# Side-chain replacements in a minibinder against a DUF3717 protein

The target is a DUF3717 domain-containing protein from Burkholderiaceae.

Target sequence: MKANYSIADIEQAINYWTSHQAADSNLSLCPAARVLANIYGEMIYRRETSVAADALNGEQSRAIETALHQMELGLAP

Starting binder sequence: SEEEDKQLLIKELLKILDKFDEKAKKEGLTEEVKEEISEAMEEFAKKFEKIFKKNKNIIPKAFKEILEMEMSELKREVAYEMYKSLWNYIWR

Predicted structure:
Amino acid sequence: MKANYSIADIEQAINYWTSHQAADSNLSLCPAARVLANIYGEMIYRRETSVAADALNGEQSRAIETALHQMELGLAP
Amino acid sequence: SEEEDKQLLIKELLKILDKFDEKAKKEGLTEEVKEEISEAMEEFAKKFEKIFKKNKNIIPKAFKEILEMEMSELKREVAYEMYKSLWNYIWR
């Protein structure tokens, strides 16, 4: 478990959730990518390079941790 | 290529950014201006639909490069509104 997530970690997690995109798929994967993209945009806007893990809510934490864990295992969403 | 697509999007986004930066300087970043930005982002999304169907991740990457450029804080706010509008439209 990481104490902080870098902006690269957020970017990788977004890539994970969006890599399976079909135009017709609206299921749960959209919420995970959306919450992470909001974090990413805010970090870029505010010129922040990391975010504390304990500053994230549960939905955000699950979105990034699931993505990073699954990528370590070579799994797709 | 993805890099070529990204640079094309950045070029077009900068044109839109310059337009709304000028408008925001004159009128402020009002709700009406934000709605106009949203409409412009919808047209942008339709114009480059093929790129977005292929790789929606290109949007955060393009805006990262734009927001790393030197610009006024007001211009940065306009760019951020463009990002939020485009992302919400694509994922709606």
């Amino acid at each position: 478990m990481k104490a902080n997530y870098s902006i690269a970690d957020i970017e990788q997690a977004i890539n994970y959730w969006t890599s399976h995109q079909a135009a017709d798929s609206n299921l749960s994967l959209c919420p995970a990518a959306r919450v992470l993209a909001n974090i990413y945009g805010e970090m870029i806007y505010r010129r922040e390079t990391s975010v504390a893990a304990d500053a994230l809510n549960g939905e955000q934490s699950r979105a990034i941790e699931t993505a990073l864990h699954q990528m370590e295992l070579g799994l797709a969403p | 290529s993805e890099e070529e697509d990204k640079q094309l999007l950045i070029k077009e986004l900068l044109k839109i950014l310059d337009k709304f930066d000028e408008k925001a300087k004159k009128e402020g970043l009002t709700e009406e201006v934000k709605e106009e930005i949203s409409e412009a982002m919808e047209e942008f999304a339709k114009k480059f639909e093929k790129i977005f169907k292929k790789n929606k991740n290109i949007i955060p990457k393009a805006f990262k490069e734009i927001l790393e450029m030197e610009m006024s804080e007001l211009k940065r706010e306009v760019a951020y509104e463009m990002y939020k509008s485009l992302w919400n439209y694509i994922w709606r």

Every structure and every change in binding described here is a computed prediction, not a laboratory measurement.

## Design 1: Arg76→Val

Arg76, in the binder's fourth helix, hydrogen-bonds to the backbone of target Ile44 and Tyr45. It also lies against target Tyr45 and Arg47, despite sharing the latter's positive charge.

Replacing it with valine is predicted to be harmful, and the starting sequence remains the running best. The variant cannot be placed reliably on the target. Valine's short side chain cannot donate hydrogen bonds, so the lost backbone bonds probably outweigh any relief from charge repulsion.

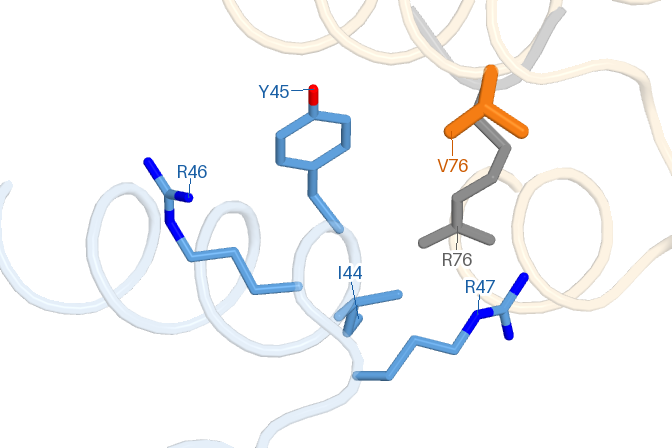
Binder Arg76→Val beside target Ile44, Tyr45, Arg46 and Arg47, with the old side chain in gray, the new one in orange and the target's residues in blue. In every panel, a dashed line is a polar contact in that particular model; a bond that most other predictions lack is treated as absent in the text.

## Design 2: Tyr83→Glu

Two turns along the same helix, Tyr83 rests on target Gly41 and hydrogen-bonds to the backbone of target Ala37.

With glutamate here, the design scores below the running best and is dropped. No dependable binding arrangement emerges. A helical glycine leaves a shallow patch that a ring can cover, and a flexible, charged side chain is likely a poor substitute.

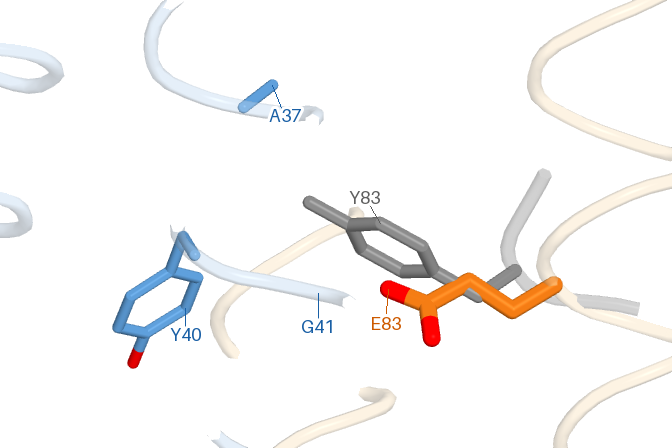
Binder Tyr83→Glu with target Ala37, Tyr40 and Gly41.

## Design 3: Lys64→Phe and Tyr80→Phe

Lys64, in the binder's third helix, leans on target Tyr40 and Ile44. Tyr80, in the fourth, covers target Gly41, Glu42 and Tyr45. Both become phenylalanine.

The pair is predicted to bind worse than the running best, and neither replacement is kept. The modelled complex is too uncertain to inspect. One replacement removes a charge and adds bulk while the other removes a hydroxyl, and this design cannot separate their effects.

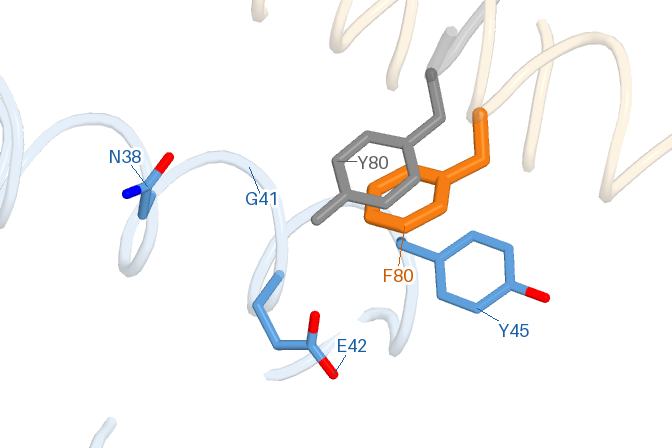
Binder Tyr80→Phe with target Asn38, Gly41, Glu42 and Tyr45.

## Design 4: Asp21→Tyr and Lys56→Arg

Asp21, in the binder's first helix, has no consistent contact with the target. Lys56, in the third, only grazes target Gln21.

The replacements are predicted to be harmless but bring no gain, so the running best stands. Binder Tyr21 finds no lasting partner. Binder Arg56 settles against target Gln21, Leu27 and Leu29 and hydrogen-bonds to the target backbone at Ser25, Asn26 and Leu27. These contacts do not explain the level result, a reminder that a busier interface need not be a better one.

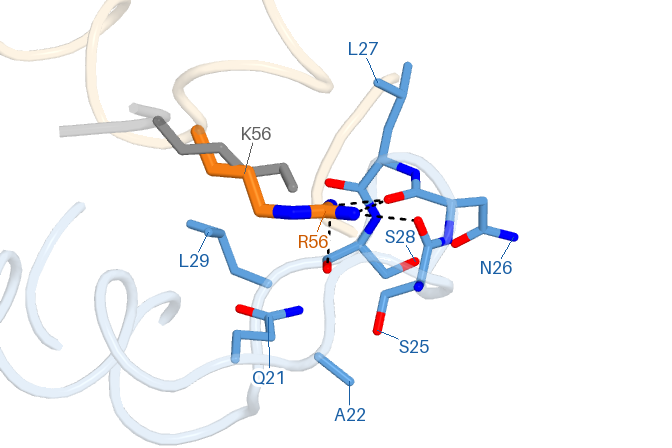
Binder Lys56→Arg with target Gln21, Ala22 and the stretch from Ser25 to Leu29.

## Design 5: Lys56→Thr and Lys64→Leu

Two lysines of the binder's third helix give way to uncharged residues: Lys56, at the fringe of target Gln21, and Lys64, against target Tyr40 and Ile44.

This design scores below the running best and is set aside. It yields no trustworthy placement on the target. Like design 3, it puts a hydrophobic residue at binder position 64, which casts suspicion on that choice, although a second replacement clouds both comparisons.

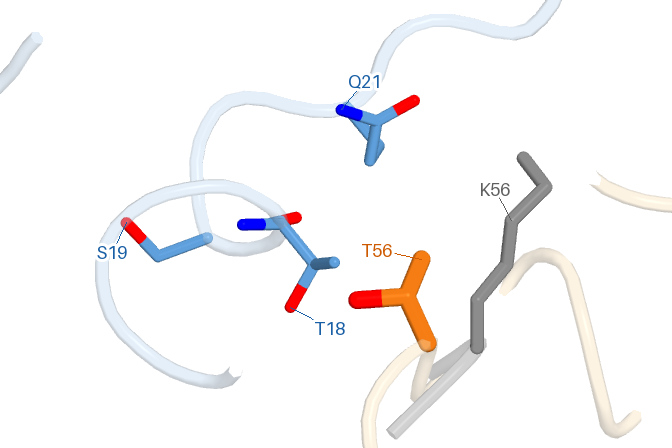
Binder Lys56→Thr, overlaid on the earlier design's pose, near target Thr18, Ser19 and Gln21.

## Design 6: Phe63→Tyr

Phe63, in the binder's third helix, makes only glancing contact with target Ile44. Tyrosine adds a hydroxyl to its ring.

The replacement is predicted to be helpful, and this design becomes the running best. Binder Tyr63 fits against target Gly41 and Ile44 and hydrogen-bonds to the backbone of that glycine. The hydroxyl probably anchors a ring that was only loosely engaged, much as binder Tyr83 combines ring contact with a backbone bond.

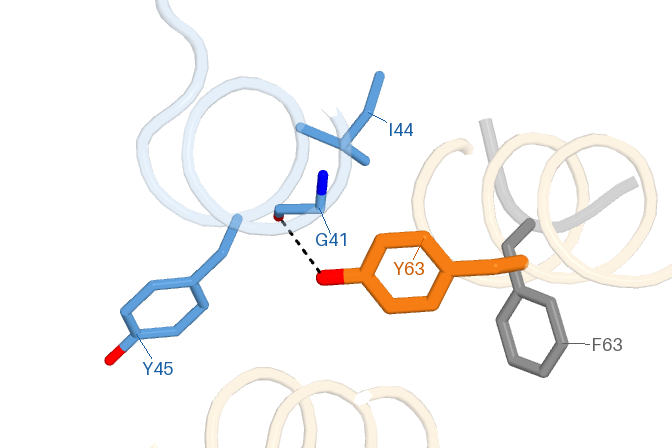
Binder Phe63→Tyr with target Gly41, Ile44 and Tyr45.

## Design 7: Tyr80→Ile

With Tyr63 carried forward, binder Tyr80 is replaced on its own. Its ring spans target Gly41, Glu42 and Tyr45.

Isoleucine is predicted to bind far worse, leaving the running best unchanged. No reliable bound structure is obtained. A plausible explanation is shape: isoleucine is hydrophobic, but its short, branched side chain cannot spread over the target helix as a flat ring does.

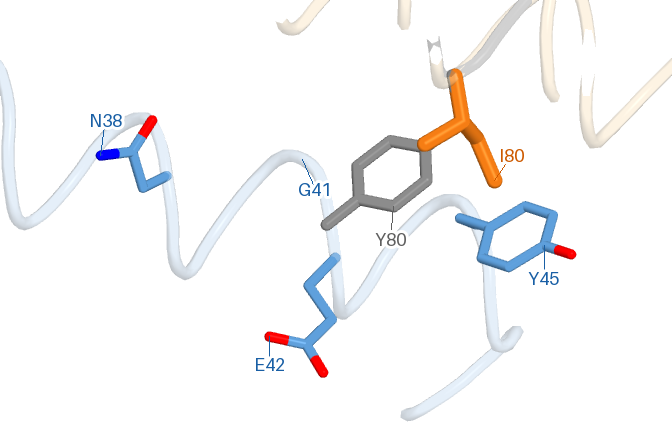
Binder Tyr80→Ile, overlaid on the earlier design's pose, with target Asn38, Gly41, Glu42 and Tyr45.

## Design 8: Lys56→Leu and Leu67→Met

In the running best, binder Lys56 hydrogen-bonds to target Ser25 and touches target Leu29. Farther along the binder's third helix, Leu67 meets target Ile44.

Together the replacements score above the running best, and both are carried forward. Binder Leu56 now rests on target Thr18, and binder Met67 reaches target Tyr45 as well as Ile44, while binder Arg76 no longer lies against that tyrosine. Leucine may suit the threonine's methyl group, and the longer, more flexible methionine may cover more nonpolar surface. Neither can be credited alone.

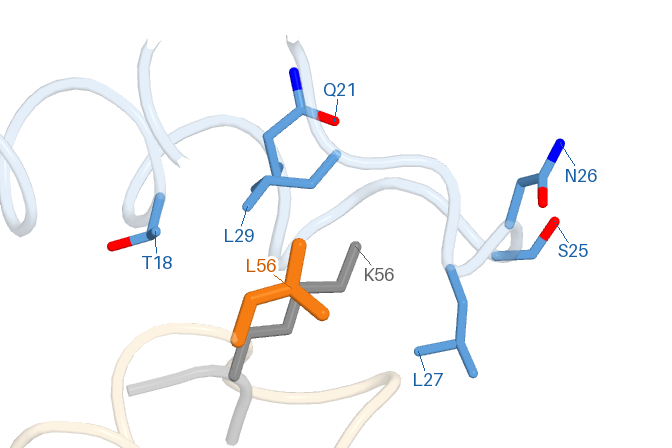
Binder Lys56→Leu with target Thr18, Gln21, Ser25, Asn26, Leu27 and Leu29.

## Design 9: Lys53→His

Lys53, in the binder's second helix, touches Leu27 in a target loop.

Histidine scores about level with the running best and is not adopted. It meets the same leucine, while binder Trp87 loses a hydrogen bond to the backbone of target Arg34. Either side chain seems adequate for this loop contact.

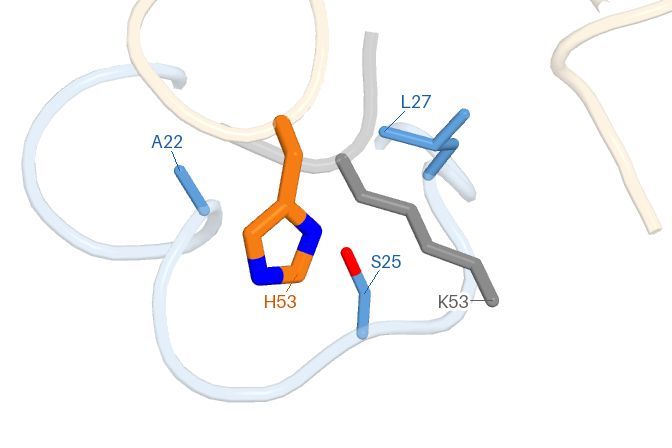
Binder Lys53→His with target Ala22, Ser25 and Leu27.

## Design 10: Glu77→Val

Glu77, in the binder's fourth helix, sits against target Tyr45.

Valine is predicted to be harmless, without displacing the running best. It keeps the tyrosine contact, and binder Trp91 gains one with target Ala33. The negative charge at binder position 77 appears to contribute little.

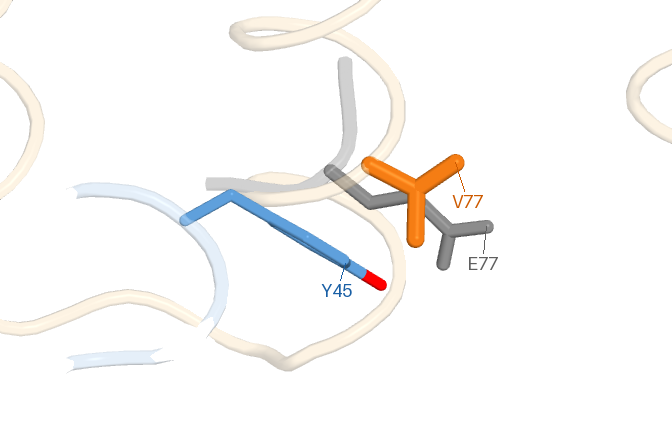
Binder Glu77→Val beside target Tyr45.

## Design 11: Trp87→Val

Trp87, late in the binder's fourth helix, contacts target Leu29, Arg34 and Ala37 and hydrogen-bonds to the backbone of that arginine.

The valine design is predicted to bind better and takes over as the running best. Binder Val87 touches only target Ala37, but other residues gain: binder Asn57 settles against target Asn15, and binder Trp91 adds contact with target Ala33 and a backbone hydrogen bond with target Arg34. The bulky indole may have been keeping the surrounding surfaces from fitting closely, so it pays to look beyond the replaced residue.

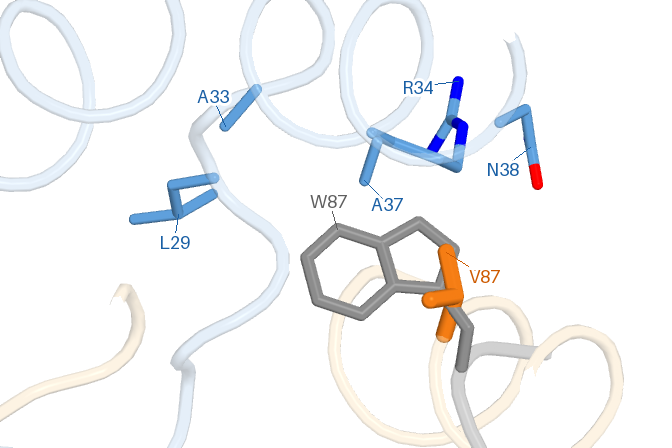
Binder Trp87→Val with target Leu29, Ala33, Arg34, Ala37 and Asn38.

## Design 12: Lys64→Asp and Glu73→Gln

Both positions form salt bridges in the running best: binder Lys64 with target Glu11, and binder Glu73, in the fourth helix, with target Arg47.

Predicted binding is about unchanged, and the pair is not retained. Binder Asp64 just brushes target Tyr40 and Ile44, while binder Gln73 hydrogen-bonds to target Tyr45. Target Thr18 gains a hydrogen bond with binder Asn57 and contact with binder Trp91, and binder Arg76 stops resting on target Arg47. The salt bridges may be worth little, or the new contacts may offset their loss.

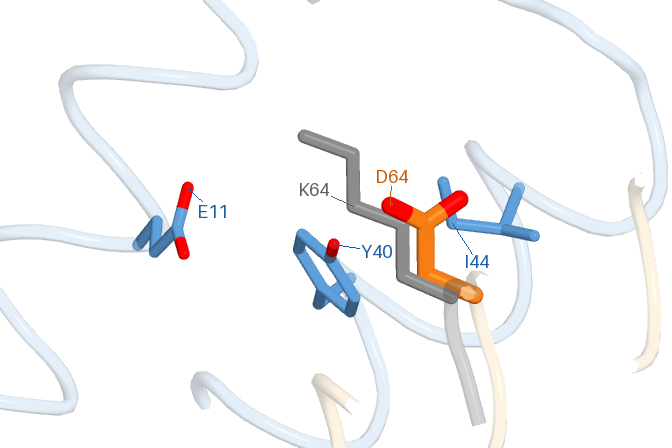
Binder Lys64→Asp with target Glu11, Tyr40 and Ile44.

## Design 13: Glu73→Arg and Ile90→Val

This design reverses the charge of binder Glu73, the partner of target Arg47. It also shortens Ile90, which skims target Leu27 and Ser28 from the end of the binder's fourth helix.

The combination is predicted to be harmless, and the running best stays. Binder Arg73 has no stable target contact, Val90 remains marginal, and Arg76 again loses its packing against target Arg47. The salt bridge from position 73 looks dispensable, perhaps because water competes well for these charges.

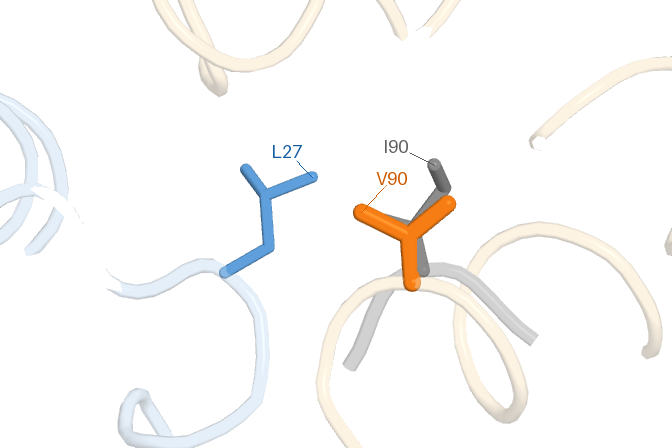
Binder Ile90→Val near target Leu27.

## Design 14: Arg92→Gln

Arg92, the binder's last residue, lies beyond the fourth helix in faint contact with target Ser28 and Arg34.

Glutamine scores on a par with the running best and is not kept. It makes the same slight contacts, suggesting that this position is too peripheral for its charge to matter much.

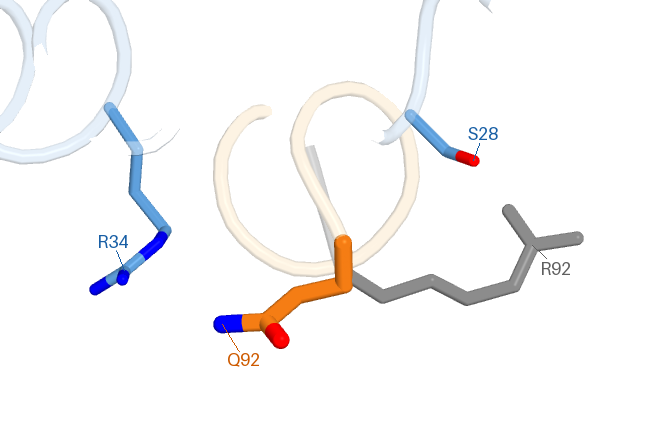
Binder Arg92→Gln with target Ser28 and Arg34.

## Design 15: Ile90→Val

Binder Ile90, at the edge of target Leu27 and Ser28, is now shortened with no accompanying replacement.

The change is predicted to be neutral, so the running best keeps isoleucine. Valine has no persistent contact with the target here, which implies that the original light touch adds little.

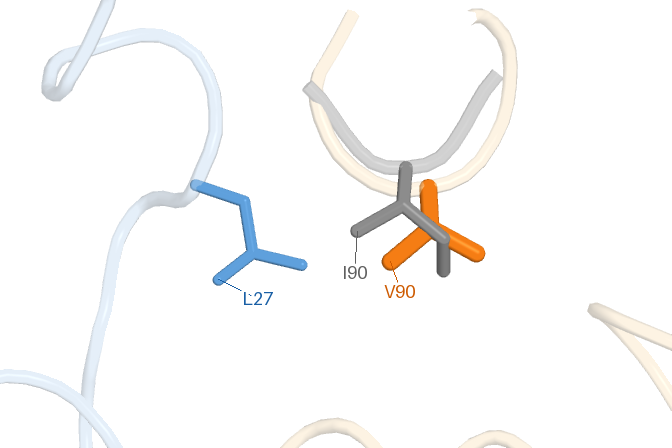
Binder Ile90→Val beside target Leu27.

## Design 16: Glu77→Asp and Tyr80→Phe

In the running best, binder Glu77 only just reaches target Tyr45. One turn away, binder Tyr80 still covers target Gly41, Glu42 and Tyr45.

The pair scores about the same as the running best and is not carried forward. Binder Phe80 preserves the ring's contacts, and binder Asp77 both touches and hydrogen-bonds to target Tyr45. Binder Val87 gains contact with target Arg34, and binder Asn88 a hydrogen bond to target Asn38. Set beside design 7, this suggests that the ring at position 80 matters more than its hydroxyl. The loss in design 3 may therefore reflect Lys64→Phe, though the surrounding sequence differs.

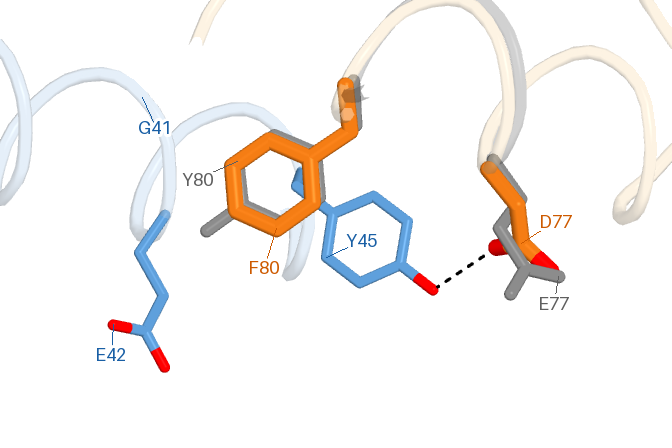
Binder Tyr80→Phe and Glu77→Asp with target Gly41, Glu42 and Tyr45.

## What this target wants from a binder

The best overall is design 11, which carries Lys56→Leu, Phe63→Tyr, Leu67→Met and Trp87→Val. It is predicted to bind far better than the start, with a confidently modelled interface.

Final binder sequence: SEEEDKQLLIKELLKILDKFDEKAKKEGLTEEVKEEISEAMEEFAKKFEKIFKKNLNIIPKAYKEIMEMEMSELKREVAYEMYKSLVNYIWR

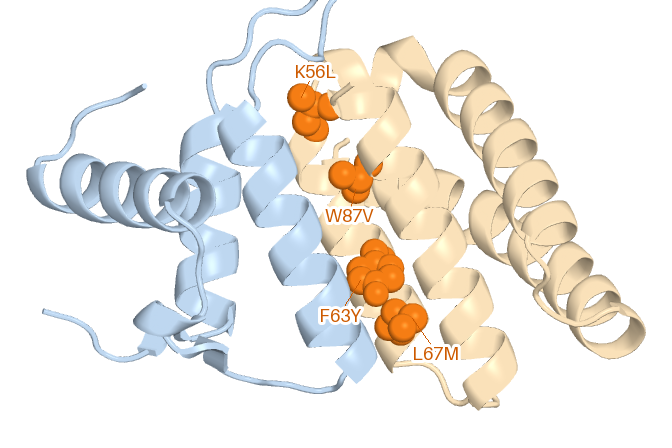
The whole final complex, with the target in pale blue, the binder in pale orange and the side chains that differ from the start as orange spheres.

The predictions favor aromatic rings from the binder's third and fourth helices gathered around target Gly41. Tyrosine suits binder positions 63 and 83, where it also hydrogen-bonds to the target backbone, while position 80 appears to accept tyrosine or phenylalanine. Arginine is favored at binder position 76, where it bonds to the backbone of target Ile44 and Tyr45.

Around this core, the predictions favor binder Leu56 and Met67, tested only as a pair, against target Thr18 and Leu27 and target Ile44 and Tyr45, respectively. A compact valine is preferred to tryptophan at binder position 87, opposite target Ala37. Binder Asn57 on target Asn15, binder Pro60 on target Tyr40 and binder Trp91 on target Ala33 and Arg34 also line the interface, though none is varied. The replacements tried at binder positions 21, 53, 73, 77, 90 and 92 make little difference.

The predictions argue against valine at binder position 76, glutamate at 83 and especially isoleucine at 80. Hydrophobic residues at binder position 64 also deserve caution, although that evidence comes only from paired replacements and a positive charge there does not seem essential.